# Side-chain preferences of a minibinder against a radical SAM protein

A leucine on a loop just beyond a helix lay at the centre of the modelled binding site on the target, a radical SAM core domain-containing protein from Pseudomonadota. Around it were exposed backbone groups, an aspartate and a second loop bearing methionine, threonine and isoleucine. All structures and effects on binding described here were predicted rather than measured, and may be mistaken.

Target sequence: MSNLQLQVGGLTPMTTIDFPGELAAVIFCQGCPWFCRYCHNGHLLSRSGDDLIEWASVIDFLEQRQGLLDAVVFSGGEPTLQRNLKAAIQQVRAMGFKIGLHSAGAYPERLAELLPLLDWVGLDIKAMPGDYDTLTGVSGSGEKAWKSLQLLVSSGVAYEIRTTVHPELLTPAVLKQLDSRLQETGVVNHQLQKCNTGHCLDATLTA

Starting minibinder, 76 residues: GEEERKERRRIYIRQVINVLQRLLANVDSGEGIPAPLGEKILYIPQMDFKNEEDKESFRRVANAKIARLQEELKGL

Co-folded model of the target and the binder:
């Protein structure tokens, strides 16, 4: 019997926008290696939290909705931070759910290991590679994210590339440059998301 | 046997369709379907739609799922 301890900081019971075209639940994994100025889930940055949801409770929730819900999305801070993620995915997949992943691409090698188990990936690409360090507070983060992008695009797994737009950080000119670079990489599904500055980690950002 | 398995599948499909139809009727209110006391069923807590686009997404996905289930039911 698995004693899986995936640290879950939140659960969305049902959504259709987090895995396009599917009735899905979203599991918000605790922990993130980056400190992005745009982060809307600041309570998930720590590797531990105060109000974690027991993994057994998540499994019980999903068991009661087999056949109704089509998919489960692992999201949160950064799901690939947790070494138990692969085992959690395997367990939920064995229950018959399609598997989605929301990720910032911080761990390209871990992402590559997961790709055979995934039905869909929403990958955040926040900026041009050279602009990441300032945005995330982590040196080398752009190289990691863009390597993850390359691995995803070449994998054949269905995906959506998502960029959160804050006018002060991603000007129209930079967005055009980013879009061109994504097209050169082979991206065919790039979505822009509006930044909600009321919940951003960096309180100096404005609407 | 086989016919018994098909009948259990038919019953389940009808239950899921019923749940989806009730949720569709509740899209504007966001009201879910409460679980009966002490029973394991396909209950859904309150639906929290963010905007009209989110509601339309749910309508589209739920209706497509109903249509697929109805087609499967015809084949059983």
């Amino acid at each position: 019997m698995s004693n899986l301890q995936l640290q879950v900081g939140g659960l969305t019971p049902m959504t259709t926008i987090d895995f396009p075209g599917e009735l899905a639940a979203v599991i918000f994994c605790q922990g993130c290696p980056w400190f992005c100025r745009y982060c809307h889930n600041g309570h998930l940055l720590s590797r531990s939290g105060d109000d974690l949801i027991e993994w057994a409770s998540v499994i019980d929730f999903l068991e009661q909705r087999q056949g109704l819900l089509d998919a489960v999305v692992f999201s949160g801070g950064e799901p690939t931070l947790q070494r138990n993620l692969k085992a959690a995915i395997q367990q939920v997949r064995a229950m018959g759910f399609k598997i989605g992943l929301h990720s910032a691409g911080a761990y390209p090698e871990r992402l590559a290991e997961l790709l055979p188990l995934l039905d869909w990936v929403g990958l955040d690409i926040k900026a041009m590679p050279g602009d990441y360090d300032t945005l995330t507070g982590v040196s080398g983060s752009g190289e990691k994210a863009w390597k993850s992008l390359q691995l995803l695009v070449s994998s054949g797994v269905a995906y959506e590339i998502r960029t959160t737009v804050h006018p002060e950080l991603l000007t129209p000119a930079v967005l055009k440059q980013l879009d061109s670079r994504l097209q050169e990489t082979g991206v065919v599904n790039h979505q822009l998301q509006k930044c909600n500055t009321g919940h951003c980690l960096d309180a100096t950002l404005t609407a | 046997g086989e016919e018994e398995r098909k009948e259990r599948r038919r019953i389940y499909i009808r239950q899921v369709i019923n749940v989806l139809q009730r949720l569709l009727a509740n899209v504007d209110s966001g009201e879910g379907i409460p679980a009966p006391l002490g029973e394991k069923i396909l209950y859904i807590p309150q639906m929290d739609f963010k905007n009209e686009e989110d509601k339309e997404s749910f309508r589209r996905v739920a209706n497509a799922k109903i249509a697929r289930l109805q087609e499967e039911l015809k084949g059983l």

In the starting model, binder helix 1 and strand 2 met the target segment from Q64 to L68. Binder helix 2 reached from target T16 and I17 across to target D70. In each round, a script made one or more swaps in the baseline, the best design up to that point.

## Contacts around target L68, M14 and I17

Round 1 combined V16Y in helix 1 with M47I in the loop after strand 2. The valine had rested against target L68 and the methionine against target M14. The pair was predicted to be strongly deleterious. No reliable bound arrangement emerged, so new contacts could not be assigned. Tyrosine may have been too bulky beside the target leucine, but its effect could not be separated from that of the isoleucine.

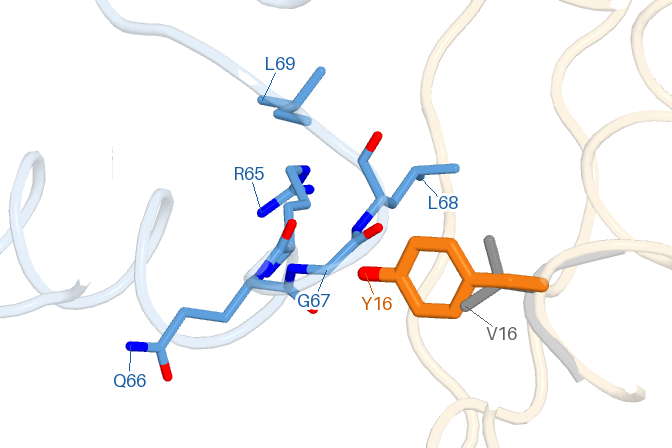
V16Y near target Q66, G67 and L68, with the variant superimposed on the baseline pose, the old side chain in gray, the new one in orange and target residues in blue. These views use one predicted model apiece and draw its polar contacts as dashes; the text goes by what most predictions agree on, which may be fewer bonds.

Round 2 paired L20A in helix 1 with F58Y in helix 2. Binder L20 had touched target L68, while F58 had lain against target M14, T16 and L23 and made a backbone hydrogen bond to that threonine. Predicted affinity was much lower, and the binder could not be placed with confidence. Shortening the leucine may have left a cavity, or the added hydroxyl may have been costly to bury.

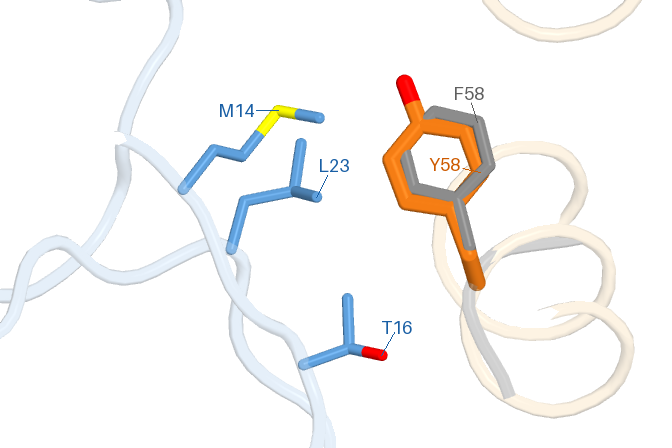
F58Y beside target M14, T16 and L23, with the variant superimposed on the baseline pose.

Round 3 tested D54F alone, at a helix 2 position that had contacted target I17. The swap was predicted to impair binding. The phenylalanine only grazed target T16, binder Y43 lost its backbone hydrogen bond to target R65, and binder I44 parted from target M14. Although a nearby isoleucine might seem to invite a hydrophobic partner, the ring apparently could not fit where the aspartate had been.

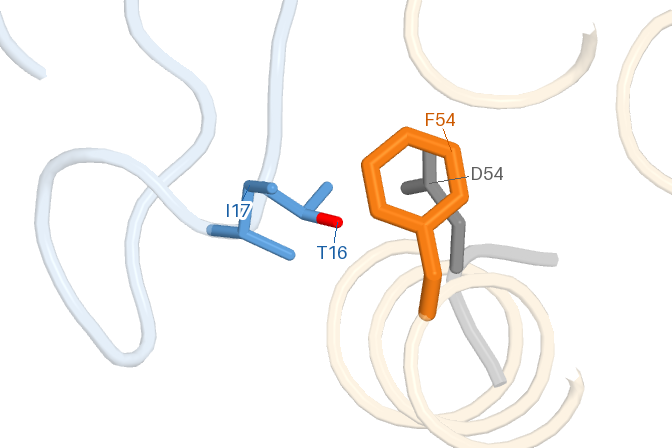
D54F with target T16 and I17.

## The target segment from Q64 to D70 and its surroundings

Round 4 introduced I33V in strand 1 and K40E in strand 2. The isoleucine had made no persistent contact with the target, whereas the lysine had leaned on target Q64. Predicted affinity was higher, and both swaps entered the baseline. Neither new residue engaged the target steadily. Binder L42 exchanged target L68 for Q64, while binder V19 lost its contact with target L68 and binder Y43 its hydrogen bond. Removing a positive charge in the vicinity of target R65 may have helped, but the contacts did not clearly explain the gain.

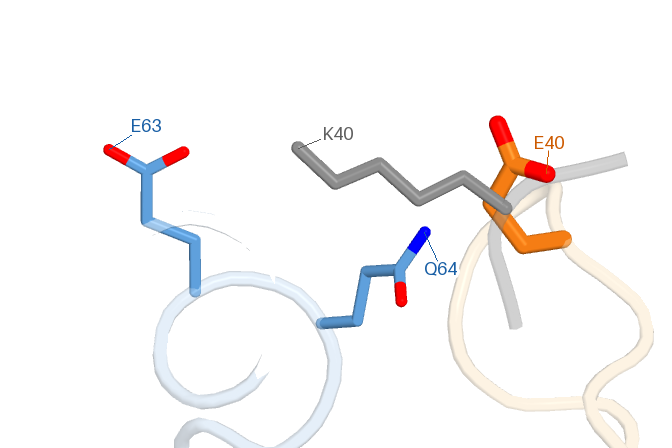
K40E with target E63 and Q64.

Round 5 brought together Y12R, M47P and D54E. Binder Y12, in helix 1, had covered target Q66 and G67 and hydrogen-bonded to the Q66 backbone. The methionine had touched target M14, and the aspartate target I17. The combination was predicted to be strongly beneficial and became the baseline.

The arginine retained the backbone hydrogen bond, and the proline and glutamate kept their predecessors' partners. Elsewhere, binder V19 regained target L68, binder I44 met target R65, and binder K65 added a hydrogen bond to the target L68 backbone. This suggested better seating of the interface as a whole, perhaps helped by a stiffer loop, although no single swap could be credited.

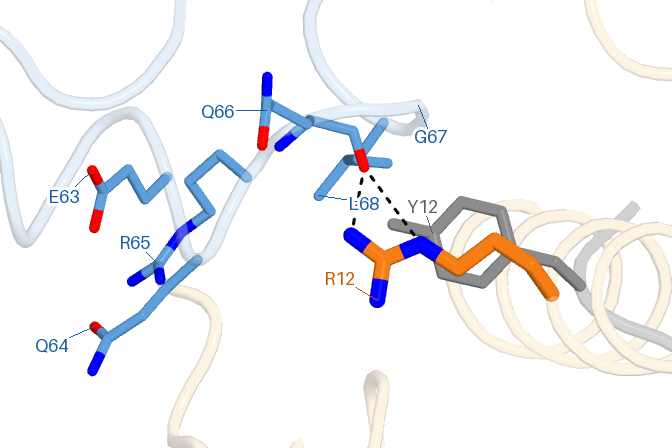
Y12R beside the target segment from E63 to L68.

In round 6, the swaps were L37R in strand 1 and K65E in helix 2. Binder L37 had brushed target Q64 and L68. Binder K65 had lain against target L23, L68 and D70, hydrogen-bonded to the backbone of target G67 and L68, and formed a salt bridge with D70. Binding was predicted to be severely impaired, and no dependable model of the complex resulted. Charge reversal was a plausible cause, since glutamate would repel the target aspartate and cannot donate hydrogen bonds to backbone carbonyls. The new arginine may also have contributed.

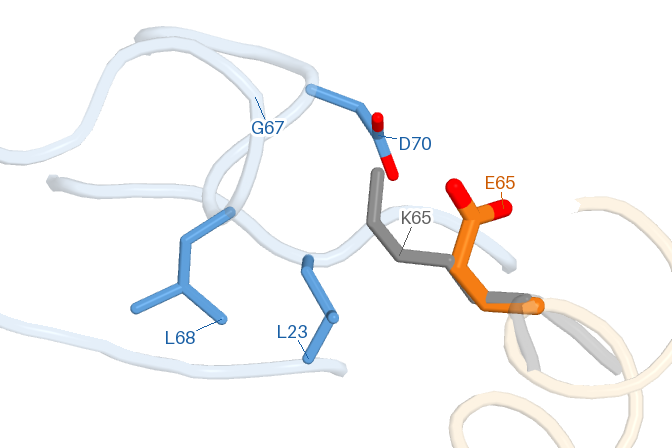
K65E near target L23, G67, L68 and D70, with the variant superimposed on the baseline pose.

Round 7 comprised V27L, P47S and S57N. Binder V27, in helix 1, had no regular target partner, P47 had touched target M14, and binder S57, in helix 2, had hydrogen-bonded to target T16. The set was predicted to be highly deleterious. The asparagine bonded to both the side chain and backbone of target T16, while the new leucine and serine made no lasting contact. Binder F49 reached target M14, but binder I44 lost target R65 and L68, and binder P45 lost target P13. Rearrangement of the binder loop may have outweighed the added hydrogen bond.

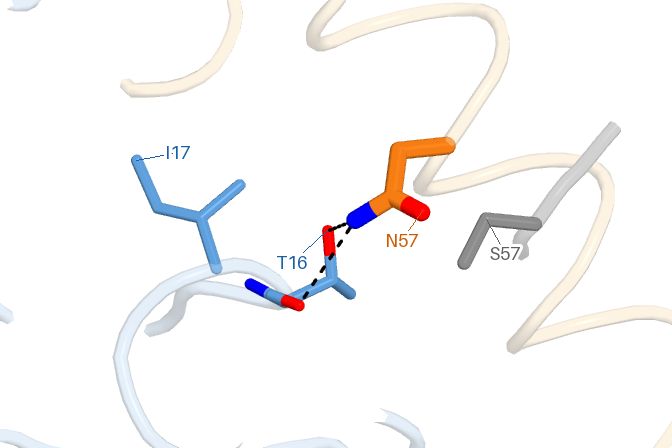
S57N with target T16 and I17.

Round 8 combined L23V, E40N and K65R. Binder L23, in helix 1, had contacted target M14, and binder E40 had no steady partner. The lysine had supplied its polar bonds along with close contacts to target L23, L68 and D70. Predicted affinity fell sharply.

The valine still reached target M14, and the asparagine skimmed target Q64. The arginine preserved the backbone hydrogen bonds and salt bridge but not the lysine's packing. Binder F58 gained target M14, whereas binder I44 lost target R65 and L68, and binder R68 lost a salt bridge to target D70. Positive charge alone may therefore be insufficient at binder position 65, although the accompanying swaps left this uncertain.

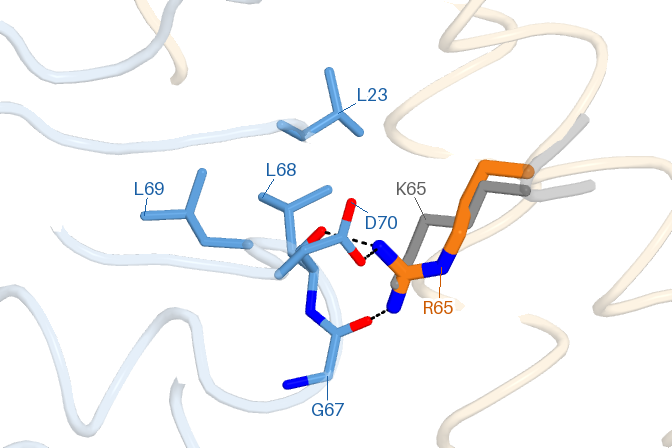
K65R with target L23, G67, L68 and D70.

## Binder strand 1 and helix 1

Round 9 tested P34H, at a strand 1 position with no sustained target contact. The swap was predicted to improve binding and was carried forward. The histidine likewise had no steady partner, so the contacts offered no explanation. Proline lacks a backbone amide hydrogen and restricts strand geometry, and replacing it may have benefited the binder's own fold.

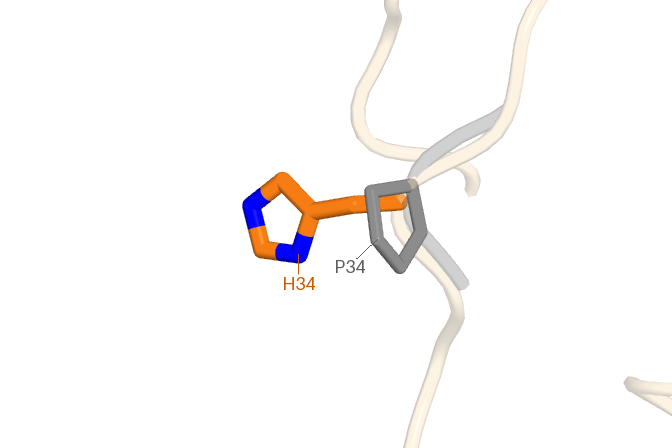
P34H, with no target residue near enough to be shown.

Round 10 made the single swap R12H. In the current baseline, the arginine had hydrogen-bonded to the backbone of target Q64 and Q66. The change was predicted to be neutral and was not adopted. Histidine kept only the Q66 bond, and binder I44 lost contact with target R65. A shorter hydrogen-bond donor thus appeared adequate here.

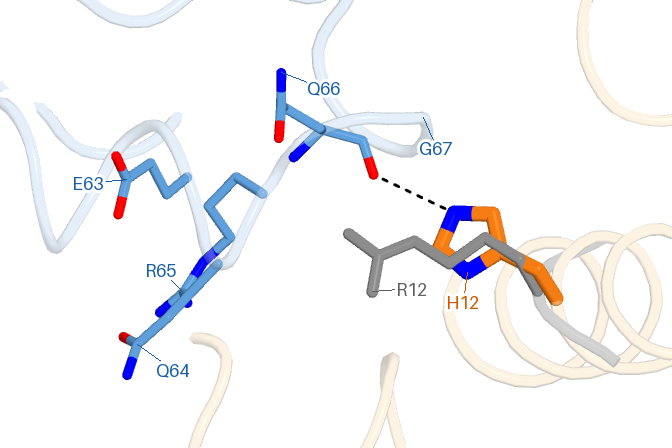
R12H beside the target segment from E63 to G67.

## The surface between target T16, L23 and D70

Round 11 introduced L20K, Y43P and F58M. The leucine had touched target L68, the strand 2 tyrosine had made a backbone hydrogen bond to target R65, and the phenylalanine had rested on target T16 and L23. Together, the swaps were predicted to impair binding greatly.

The binder shifted, and its new lysine bonded to target D70 and the backbone of target G67 and L68. The methionine met target M14, T16 and L23, while the proline had no stable contact. Binder K65 paired with target E22 but approached the like charge of target K98. Binder R12 lost its hydrogen bonds, and V16 left target L68. The new lysine may have competed for the site used by binder K65, showing how attractive new bonds can accompany a poorer overall fit.

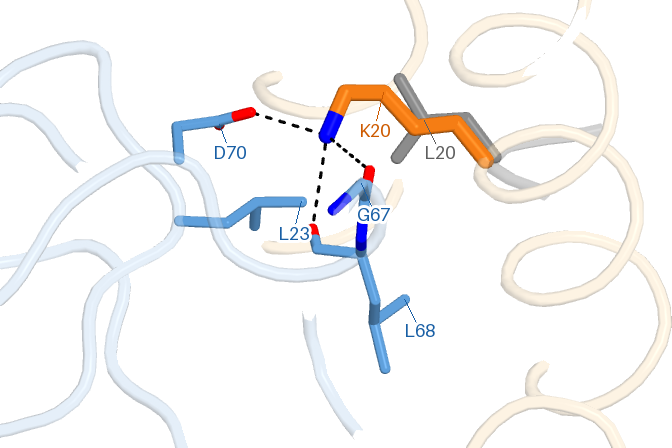
L20K near target L23, G67, L68 and D70, with the earlier binder superimposed on the new pose.

Round 12 applied F58Q alone, replacing the ring that had contacted target T16 and L23. Predicted affinity was lower. Glutamine touched and hydrogen-bonded to target T16 but no longer reached target L23, and the binder moved. Binder R9 engaged target Q66, G67 and L68, while binder R12, V16 and V19 each lost a contact with that stretch. A hydrogen bond seemed a poor substitute for nonpolar bulk at this position.

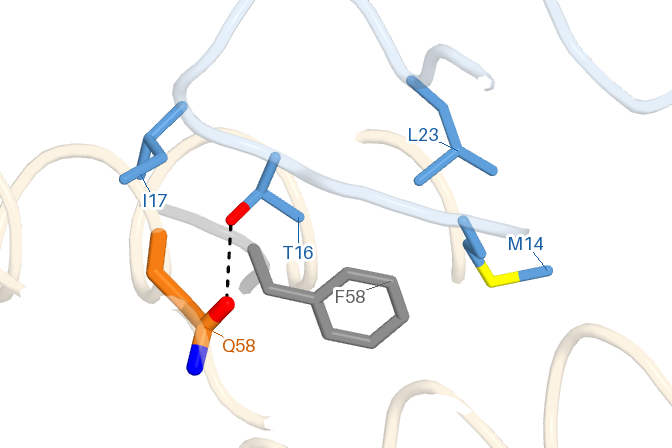
F58Q with target M14, T16, I17 and L23.

Round 13 paired F58L with R68V, both in helix 2. The phenylalanine had sat against target T16 and L23, and the arginine had lightly touched target D70. Predicted affinity was essentially unchanged, and the baseline stood. Leucine made only faint contact with the ring's former partners, and valine made no steady contact. Binder P47 gained target T15, while binder I44 lost target R65 and binder K65 lost its bond to the target L68 backbone. Compared with glutamine, this suggested that hydrophobicity mattered more than aromaticity at position 58.

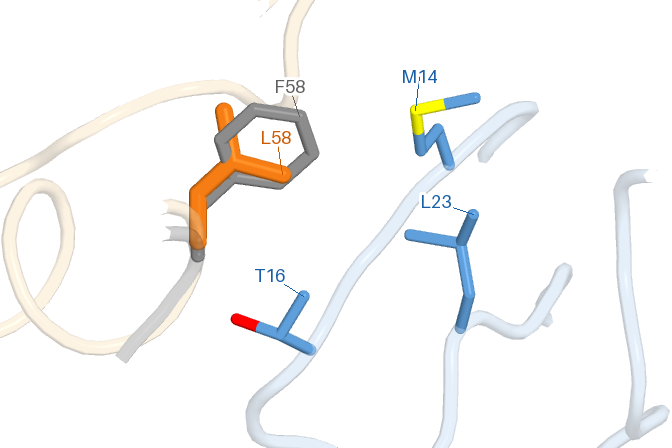
F58L with target M14, T16 and L23.

Round 14 examined R68H alone, at the binder arginine with the marginal contact to target D70. The swap was predicted to be neutral and was not retained. Histidine did not engage the target, and binder K65 lost its packing against target D70 but not its salt bridge. Together with the preceding round, this implied that the second positive charge near the aspartate was dispensable.

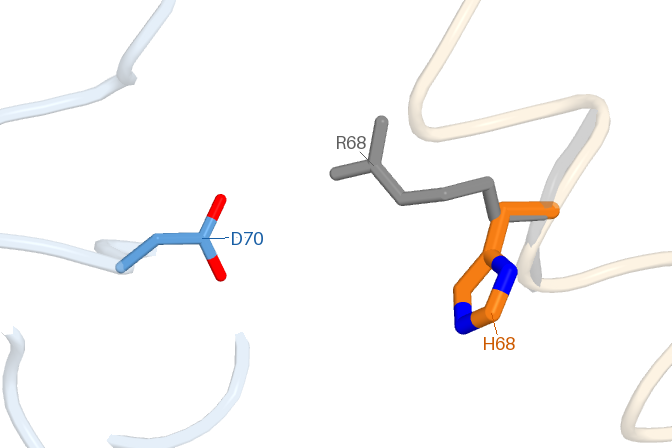
R68H with target D70.

## Binder helix 1 and the loop facing target M14

Round 15 tested V16S, where the valine had lain against target G67 and L68. Binding was predicted to be about the same, so valine stayed. Serine only brushed those residues, and binder I44 lost target R65. Close nonpolar contact at position 16 appeared unnecessary, which left crowding by tyrosine as a possible explanation for round 1.

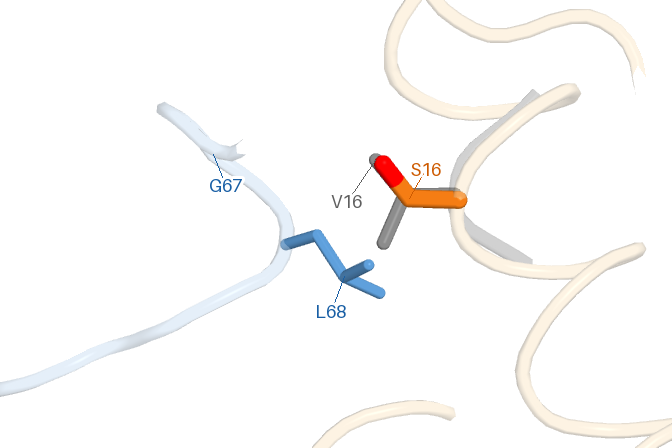
V16S with target G67 and L68.

Round 16 combined E39K, P47A and E54D. Binder E39, in a loop, had no persistent partner, whereas the proline had touched target M14 and binder E54 had touched target I17. The set was predicted to be neutral, leaving the baseline in place. Alanine and aspartate preserved those contacts, and lysine found no regular partner. Binder F58 gained target M14 as binder I44 lost target R65. Neither the proline nor the longer acid from round 5 seemed essential, although offsetting effects were possible.

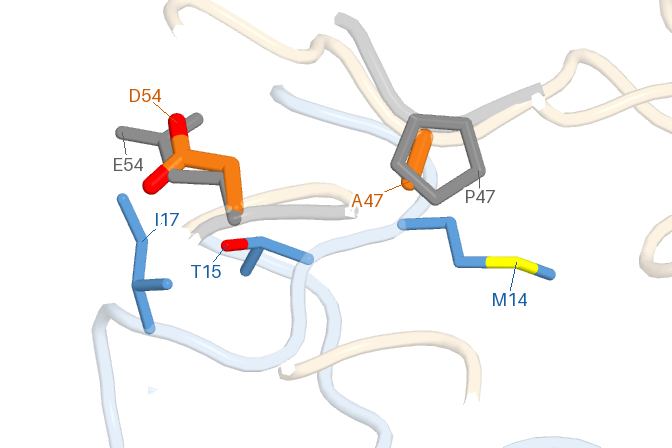
E54D and P47A with target M14, T15 and I17.

Round 17 comprised R12W, V19D and S57L. The arginine had bonded to the backbone of target Q64 and Q66, the helix 1 valine had touched target L68, and the serine had hydrogen-bonded to target T16. Predicted affinity was far lower.

Tryptophan lay against target G67 and leucine against target T16 and I17, without the former hydrogen bonds, and aspartate made no steady contact. Binder L37 and L42 gained target Q64 and R65, respectively, but binder I44 lost target R65 and binder K65 lost its bond to target L68. The missing hydrogen bonds and a charge placed near the target leucine could each have contributed.

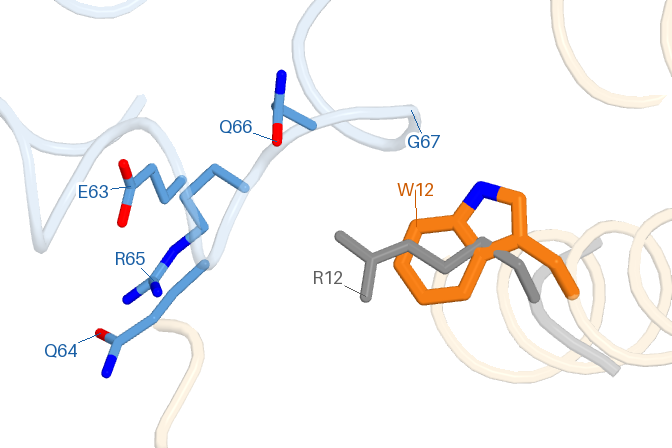
R12W beside the target segment from E63 to G67.

Round 18 made the swap P47Q at the loop residue that had contacted target M14. The predicted effect was neutral, and proline was kept. Glutamine instead touched target T15 and hydrogen-bonded to the backbone and side chain of target T16. Binder F58 gained target M14, and binder I44 lost target R65. The new bonds may only have repaid the cost of removing water from polar groups and ordering a flexible side chain.

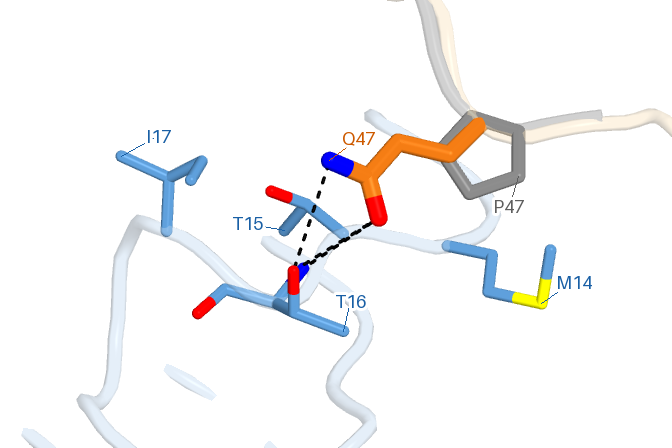
P47Q with target M14, T15, T16 and I17.

## The interface as a whole

The best design was the baseline established in round 9, carrying Y12R, I33V, P34H, K40E, M47P and D54E. Its predicted affinity was much higher than that of the starting design, and its interface was modelled with confidence.

Final sequence: GEEERKERRRIRIRQVINVLQRLLANVDSGEGVHAPLGEEILYIPQPDFKNEEEKESFRRVANAKIARLQEELKGL

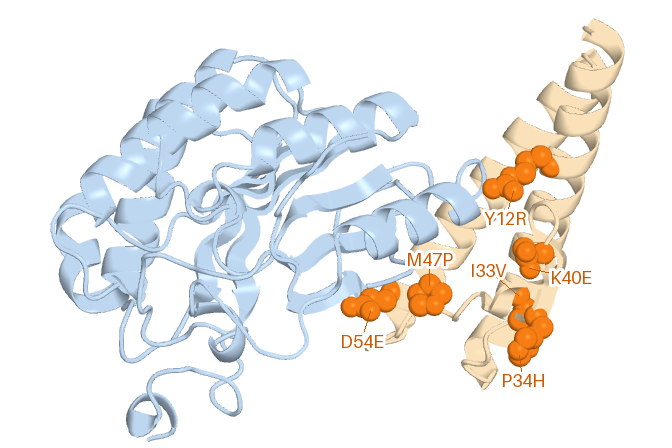
The final complex, with the target in pale blue, the binder in pale orange and side chains that differ from the start as orange spheres.

The predictions favored nonpolar cover for the target's hydrophobic residues. Binder V19, L20 and L37 surrounded target L68, binder L23 met target M14, and binder F58 and V61 covered target T16 and L23. At position 58, phenylalanine or leucine was preferred to glutamine. Around these contacts, the favored polar groups were a donor such as arginine or histidine at binder position 12, serine at 57 for target T16, and lysine at binder position 65 for target D70 and the adjacent backbone. Either acidic residue suited binder position 54. Support for binder positions 19, 20, 23, 37, 57 and 65 came only from contacts and combined swaps, and position 61 was never varied.

The predictions tolerated serine at binder position 16, alanine or glutamine at 47 and loss of charge at 68, and preferred histidine to proline at 34. They disfavored phenylalanine at 54, as well as combinations that put a large ring at 16, a charge at 19 or 20, proline at 43, or replacements at 57 or 65. Overall, they favored preserving the fit around target L68 and T16 over adding hydrogen bonds that disturbed it.